Greasy and charged side chains lie close together at this site on a peptidyl-prolyl cis-trans isomerase. Aromatic rings offer a surface to bury, while nearby arginine, glutamine and acidic groups are costly to strip of water. A binder, in this case a 120-residue nanobody, has to accommodate both kinds of chemistry.

Target sequence: MKKGQWQKALLALCTAGMILAAGCSQEKQGNQEKDKGEDSMNKATITMENGAKIHIQLDDEQAPITVENFVELVQDGFYDGLTFHRIEPGFVIQGGDPQGNGTGGPGHTIKGEFKANGVNNTISHERGVISMARAQDYDSAGSQFFITLDDAAFLDGQYAAFGTVDEESMEVVDAIVEQYLTGGKAPVMESIVMDD

Starting nanobody: EVQLLESGGGEVQPGGSLRLSCAASGFTVSIYIVSWYRQAPGKQREWVSVIVLDDYTEYAESVKGRFTISRDNAKNTLYLQMSSLRAEDTAVYYCAKLLFVGNKFRPEYWGQGTLVTVKP

Backbone model:
Amino acid sequence: MKKGQWQKALLALCTAGMILAAGCSQEKQGNQEKDKGEDSMNKATITMENGAKIHIQLDDEQAPITVENFVELVQDGFYDGLTFHRIEPGFVIQGGDPQGNGTGGPGHTIKGEFKANGVNNTISHERGVISMARAQDYDSAGSQFFITLDDAAFLDGQYAAFGTVDEESMEVVDAIVEQYLTGGKAPVMESIVMDD
Amino acid sequence: EVQLLESGGGEVQPGGSLRLSCAASGFTVSIYIVSWYRQAPGKQREWVSVIVLDDYTEYAESVKGRFTISRDNAKNTLYLQMSSLRAEDTAVYYCAKLLFVGNKFRPEYWGQGTLVTVKP
């Protein structure tokens, strides 16, 4: 497996910046692994209807079930044409509901990967974190997700954060919020695709 | 113009129930953060409950299990169902629109309040 095996040994040292640039120099290190060839499946891009792009880095080590579900839905085209149907300025944007009103999902649910449900997910809900929406049942997430607009640490341990959005992309997210506040229509995600 | 109008307060016997309503205008309760607070005579105003996201609710410890916050998006109205009321629940109850800033909720707008009196 060409890519997954090399970069992440405990490598912590190896990647520790010591080679910052080269963090992946040792594609081969045997052991620490990365069968995570899934590195190419750990990044996704949302393209909004107006062409703006939001880049997401997924964390399949912290939330493997959640990331697998998200990737499957992305590859099936499930999110294409769906909206950010809920925008709470200063807090979150939420989308991924085929019904567009908070009641829909993909016809299945997944285990909630967060501390209150017995899973040691340590991602904090800082600005630019993508996380799964759910109902009261801890195992009720399906397809809906939210992106934090600001630090929201009170969600930690209660929601399955599964990735991050870089600051350049968060400027796109901020612009989406502003446009919604002036125009009132739910923003449309033309597509979500996995990056090469 | 943002307005919040509470109703449903009144006198009730210990152990009784009341449902408070907060009709909102100038913003959408399903989108923004709305919360209940209360102020007992001679006390500081204290937080009671908040609803965020789709189903995440939080309650002050003193009301957990007795009070339920909910909202009706079609009516743009927030509710507080209060049960098992006690004398210590006597207060003016306020609806507030909150901002989330610096990892904290901060009240931005308040209603005028509705008085709940639990008889001794």

Every verdict on binding here came from scoring the interface of a predicted structure, so neither structures nor outcomes were measured. Residues are numbered sequentially along each chain, without an antibody scheme. Each variant was built from, and compared with, the best so far, called the working design.

## Round 1: F105Y

F105Y, in the nanobody's CDR3, was computed to be unfavorable. Phe105 had rested against the target's Phe154, and the tyrosine variant could not be placed reliably. Tyrosine adds only a hydroxyl, so a polar tip may have suited this hydrophobic contact poorly.

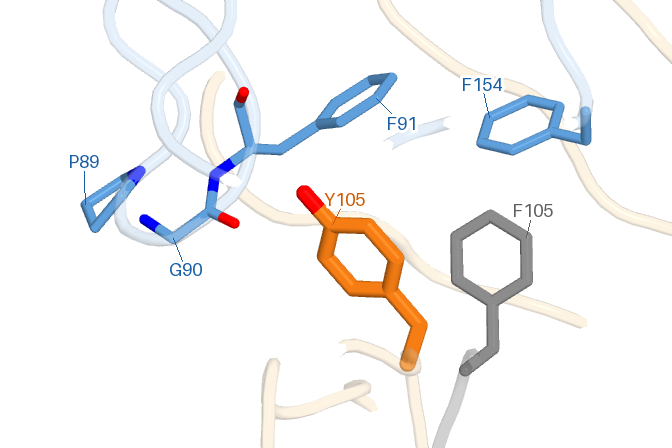
F105Y is shown with the old side chain in gray, the new one in orange, and target residues including Phe91 and Phe154 in blue. Dashes in these pictures mark polar contacts in a single prediction; the text follows the consensus of the predictions, so the two can differ.

## Round 2: D55H+Y56E

The CDR2 pair D55H+Y56E was expected to hurt badly. The binder's Asp55 had grazed target Gln136, while its Tyr56 lay against target Phe154 and Tyr159. No dependable pose emerged afterward. Putting a carboxylate among aromatic rings was a plausible cost, although the histidine could also have contributed.

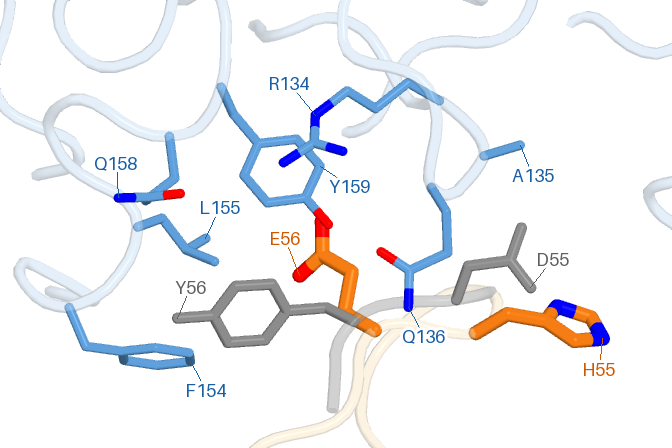
D55H+Y56E is shown with target Gln136, Phe154 and Tyr159.

## Round 3: Y32S

Y32S in CDR1 was computed to be strongly favorable and entered the working design. Tyr32 had leaned on target Pro89, whereas Ser32 made a backbone hydrogen bond with target Glu88. The pose shifted, bringing binder Ile31 against target Arg86, and binder Tyr56 traded target Phe154 for Gln158. Removing the bulky ring may have let the loops settle more comfortably.

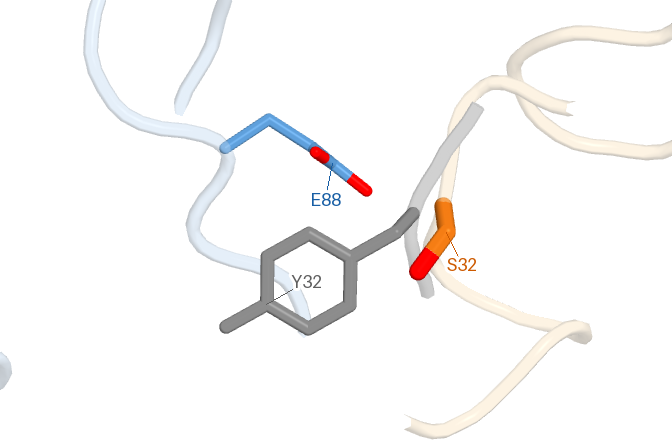
Y32S appears beside the target's Glu88.

## Round 4: N103Y

N103Y was expected to hurt considerably. In CDR3, Asn103 had touched target Asp151 and hydrogen-bonded to the backbone of target Ala153. With tyrosine, the nanobody's placement became uncertain. A large ring probably could not reproduce the close polar fit of a compact amide against this loop.

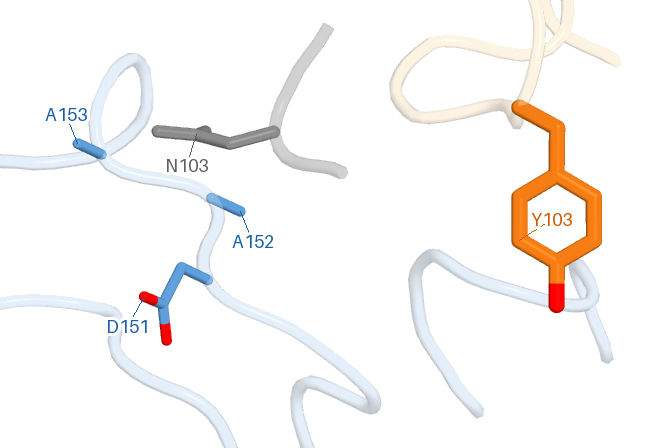
N103Y is drawn with target Asp151, Ala152 and Ala153.

## Round 5: F100Q+R106M

Together, the CDR3 substitutions F100Q+R106M were computed to be highly unfavorable. Phe100 had nestled among the target's Phe91, Asp151, Ala152 and Phe154, while binder Arg106 had no consistent partner. The variant gave no trustworthy complex. Exchanging a well-packed ring for a polar amide looked costly, but its effect could not be separated from that of losing the arginine.

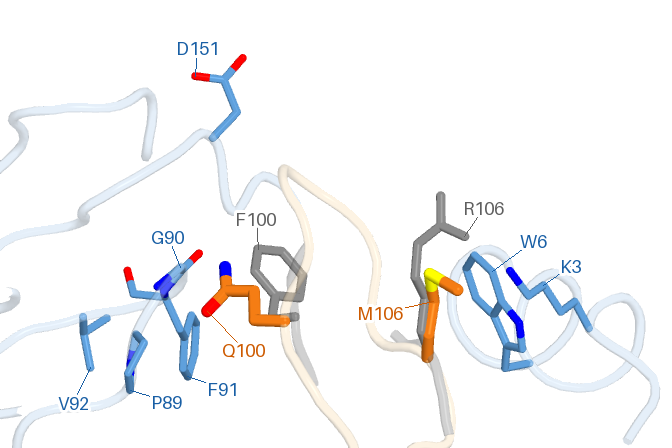
F100Q+R106M is shown with target residues including Trp6, Phe91 and Asp151.

## Round 6: Y56S+E58F

Y56S+E58F was expected to hurt a great deal. The binder's Tyr56 had lain against target Gln158 and Tyr159, and its Glu58 had made no lasting contact. The prediction did not settle on an arrangement. Serine was probably too short to fill the tyrosine's place, though the new ring at position 58 may have brought its own penalty.

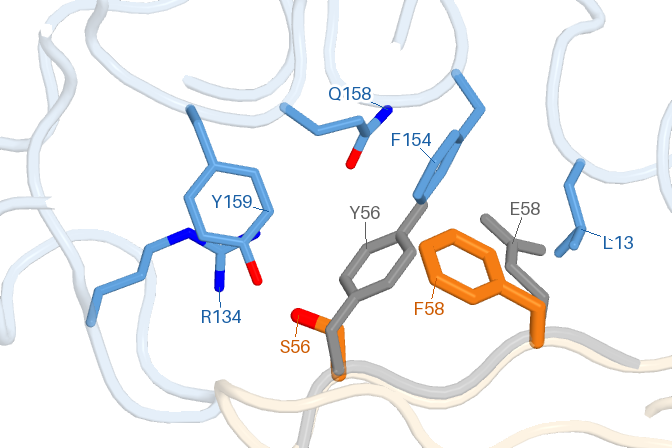
Y56S+E58F appears with target Phe154, Gln158 and Tyr159.

## Round 7: D54G

On its own, D54G in CDR2 was computed to be very unfavorable. Asp54 had formed a salt bridge with target Arg86 and a hydrogen bond with target Gln94. Glycine has no side chain to do either, and the variant lacked a reliable pose. The lost polar pairing was a likely cause, perhaps compounded by a looser loop.

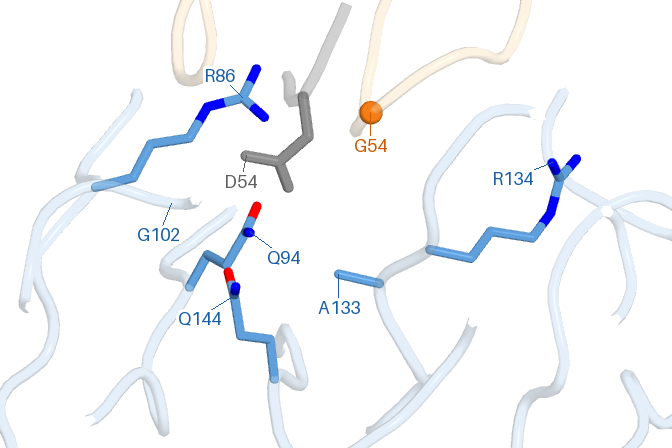
D54G is shown near target Arg86, Gln94 and Ala133.

## Round 8: I31L

I31L was expected to help, and it joined Y32S in the working design. Like isoleucine, the CDR1 leucine rested on target Arg86, but the pose moved. Binder Leu53 gained contact with target Leu155 and binder Tyr56 regained target Phe154, while the binder's Phe100 and Asn103 eased away from target Asp151. Moving the side chain's branch point may have let CDR2 sit better on the hydrophobic surface.

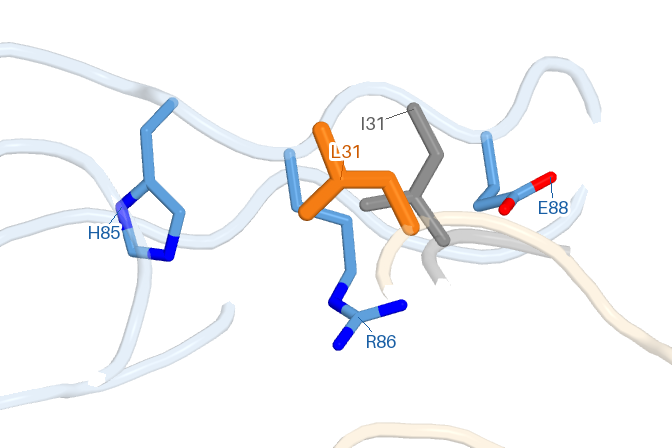
I31L is drawn beside target His85, Arg86 and Glu88.

## Round 9: D54I

D54I was computed to be strongly unfavorable. In a shifted pose, isoleucine met the target's Ala133, Arg134, Ala135 and Gln144, giving up aspartate's links to Arg86 and Gln94. Hydrogen bonds appeared from binder Leu31, Thr57 and Asn103 to target Arg86, Gln136 and Ala153, respectively. Meanwhile, binder Ser30 lost its backbone bond with Arg86, and binder Leu53 and Asp55 left target Val92 and Gln136. The fresh contacts apparently could not repay the loss of a well-matched charge pair.

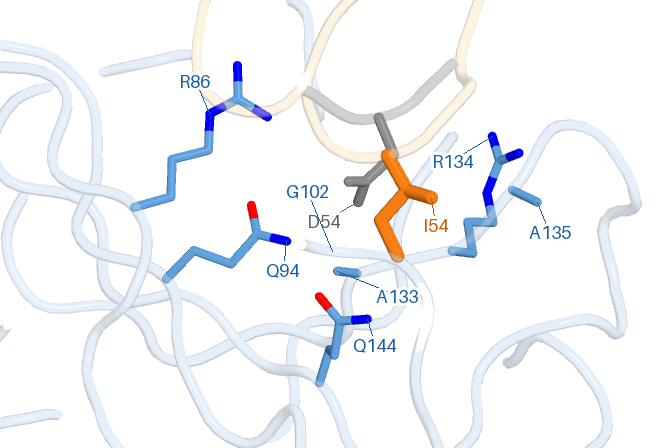
D54I is shown among target Arg86, Gln94, Ala133, Arg134, Ala135 and Gln144.

## Round 10: D54N

The substitution D54N was expected to hurt severely, and it left the complex poorly defined. Asparagine keeps roughly the size of the binder's aspartate and can still form hydrogen bonds, but it cannot make a salt bridge with target Arg86. Taken with the glycine and isoleucine variants, this pointed to negative charge as the important property at position 54.

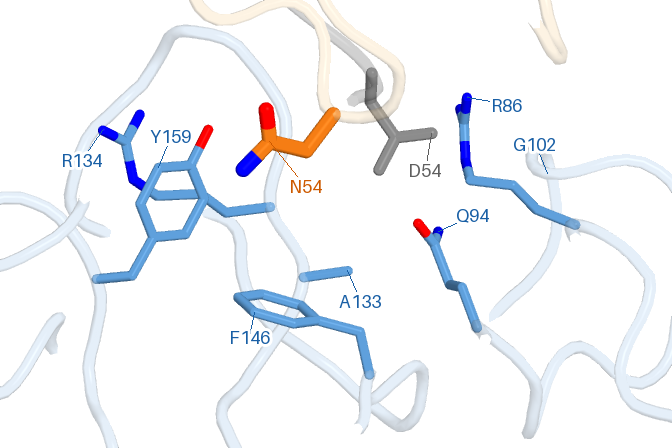
D54N appears with target residues including Arg86 and Gln94.

## Round 11: F105V+R106G

F105V+R106G was computed to be far less favorable than the working design. Binder Phe105 had contacted target Trp6 and Phe154, with binder Arg106 just brushing Trp6. No convincing placement followed. Valine's shorter reach and glycine's flexibility could each have unsettled CDR3.

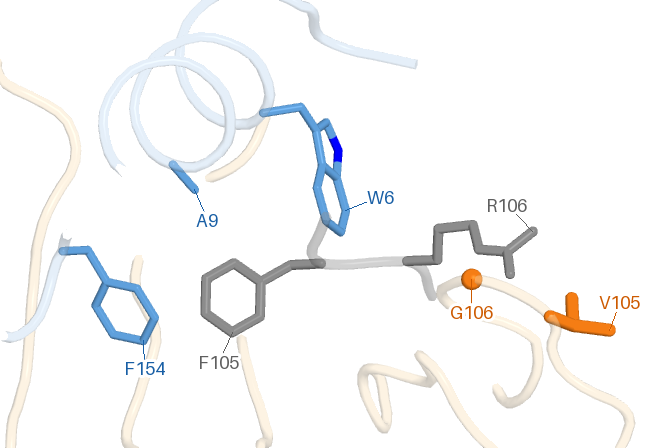
F105V+R106G is shown with target Trp6, Ala9 and Phe154.

## Round 12: L31D+N103G

Combining L31D+N103G was expected to hurt greatly. The binder's Leu31 had lain along target Arg86, and its Asn103 had only skimmed target Leu10 and Asp151. An aspartate near arginine might seem attractive, but the model was too uncertain to show any pairing. Lost CDR1 packing or a floppier CDR3 could have been responsible.

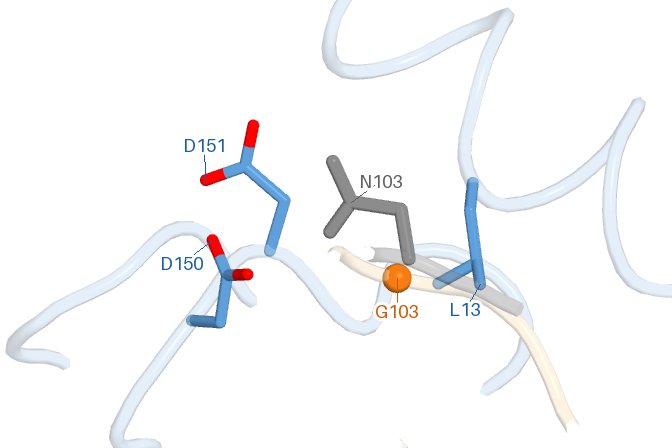
The N103G substitution is drawn with target Leu13, Asp150 and Asp151.

## Round 13: S32Q+L53G

S32Q+L53G was computed to be deeply unfavorable. Binder Leu53 had sat among the target's Phe91, Val92, Phe146, Leu155 and Tyr159 and made a backbone hydrogen bond with Arg86. Binder Ser32 by then touched target Arg86 and Glu88 only lightly. The variant found no secure position. Emptying the hydrophobic pocket seemed the likelier cause, although renewed bulk at position 32 may have added to it.

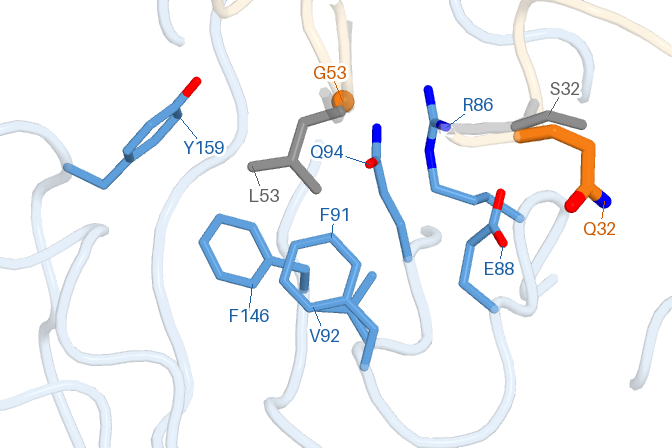
S32Q+L53G appears with target Arg86, Glu88, Phe91, Val92, Phe146 and Tyr159.

## Round 14: P107G

P107G was computed to be roughly neutral and was not carried forward. The CDR3 proline had rested on target Trp6, while glycine, in a shifted pose, kept no regular contact. Neither that packing nor proline's rigidity seemed to matter much.

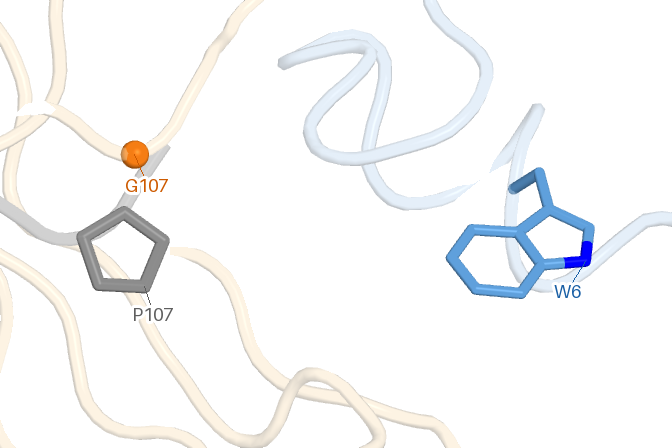
P107G is shown with the target's Trp6.

## Round 15: R106E

Reversing a charge with R106E was expected to hurt sharply. Binder Arg106 had made only glancing contact with target Trp6, yet the glutamate variant could not be positioned with any certainty. The contacts did not explain so large an effect. The result did suggest that losing Arg106 could have mattered in rounds 5 and 11.

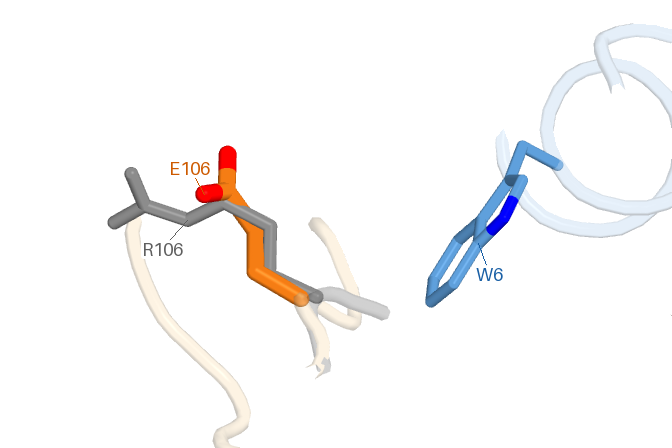
R106E is drawn alongside target Trp6.

## Round 16: Y56F

Y56F was expected to make little difference, and the working design kept its tyrosine. Phenylalanine stayed against target Gln158 and Tyr159 but lost Phe154. As the pose adjusted, binder Val52 also left Phe154 and binder Leu53 left target Val92 and Phe146, while binder Asn103 gained packing with target Asp151 and a hydrogen bond to the Ala153 backbone. The hydroxyl appeared dispensable as long as the ring remained.

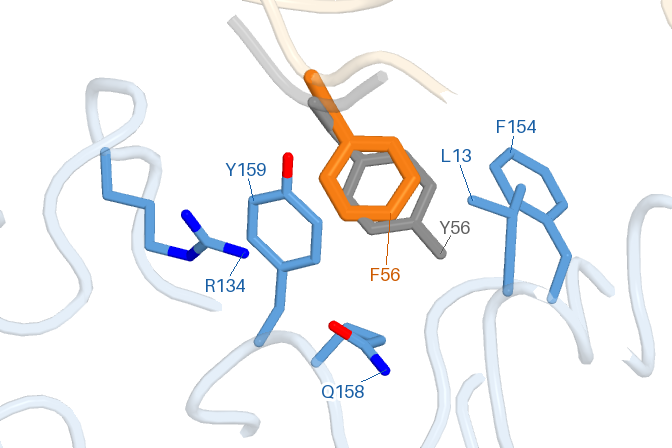
Y56F appears beside target Phe154, Gln158 and Tyr159.

## Round 17: E58L+N103K

E58L+N103K was computed to be favorable, and both substitutions were kept. Where binder Asn103 had hardly reached the target, Lys103 lay against Asp150 and Asp151 and formed a salt bridge with the latter. Binder position 58 had no stable contact before or after. The pose also shifted, bringing binder Tyr56 to target Leu155 and binder Phe100 back to Asp151. A positive charge at this acidic loop offered the simplest explanation, but neither substitution was tested alone.

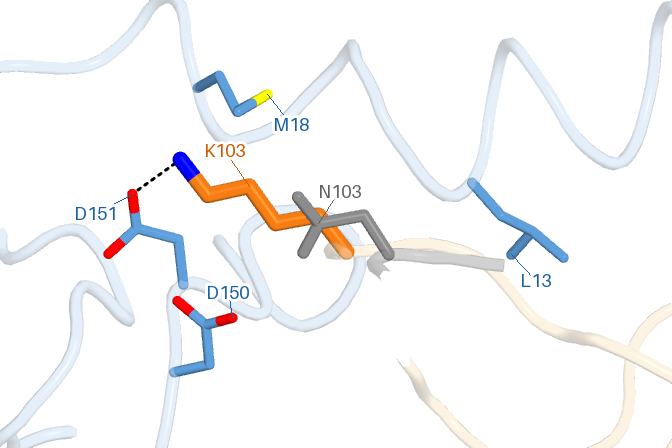
N103K is shown with target residues including Asp150 and Asp151.

## Round 18: L58P+K103F

L58P+K103F was expected to hurt substantially, and no clear binding geometry emerged. Phenylalanine removed the charge that binder Lys103 had paired with target Asp151, echoing the poor showing of tyrosine at this position. Binder Leu58 had no persistent target contact, but proline could have distorted the backbone there, so the blame remained uncertain.

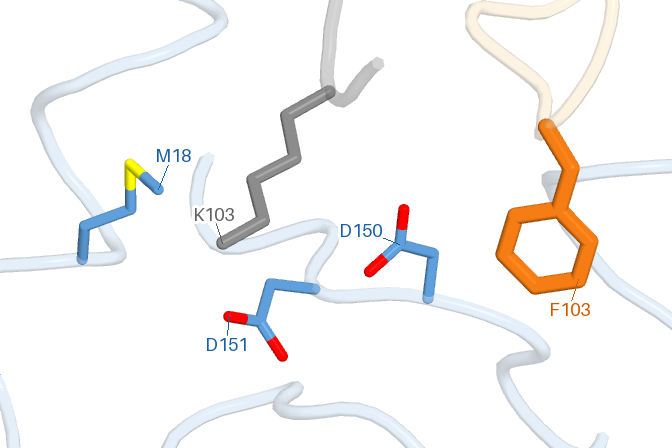
K103F is drawn with target Met18, Asp150 and Asp151.

## What the predictions favor

The highest-ranked variant came from round 17 and carried I31L+Y32S+E58L+N103K. It was computed to be far more favorable than the start, with a confidently predicted interface.

Final nanobody: EVQLLESGGGEVQPGGSLRLSCAASGFTVSLSIVSWYRQAPGKQREWVSVIVLDDYTLYAESVKGRFTISRDNAKNTLYLQMSSLRAEDTAVYYCAKLLFVGKKFRPEYWGQGTLVTVKP

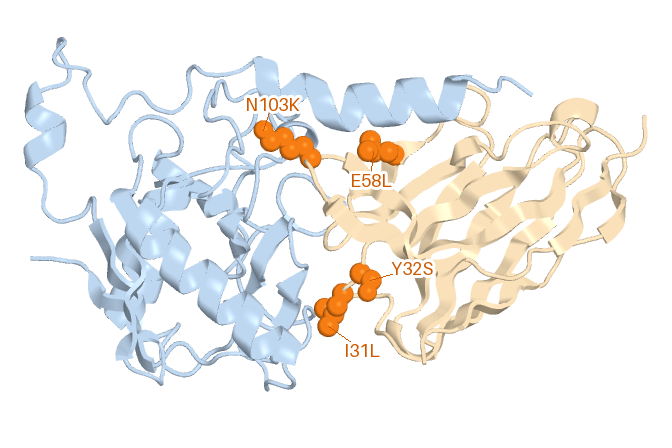
The final complex is shown with the target in pale blue, the binder in pale orange and the side chains that differ from the start as orange spheres.

The predictions favor a hydrophobic center with matched charges beside it. In CDR2, that means aspartate at 54 for target Arg86 and Gln94, leucine at 53 for the pocket around target Phe91 and Phe146, and either tyrosine or phenylalanine at 56 for target Tyr159. In CDR3, phenylalanines at 100 and 105 cover target Phe154, and lysine at 103 complements target Asp151. CDR1 fares best with leucine at 31 and a small serine at 32. The case for Leu53, Phe100 and Lys103 rests on modelled contacts and paired substitutions, so it is less direct than the case for Asp54.

The predictions argue against neutralizing binder position 54, placing an aromatic ring at 103, adding a hydroxyl at 105, or trading the central hydrophobic side chains for small or polar ones. They also favor keeping the binder's Arg106, even though it makes little contact with the target.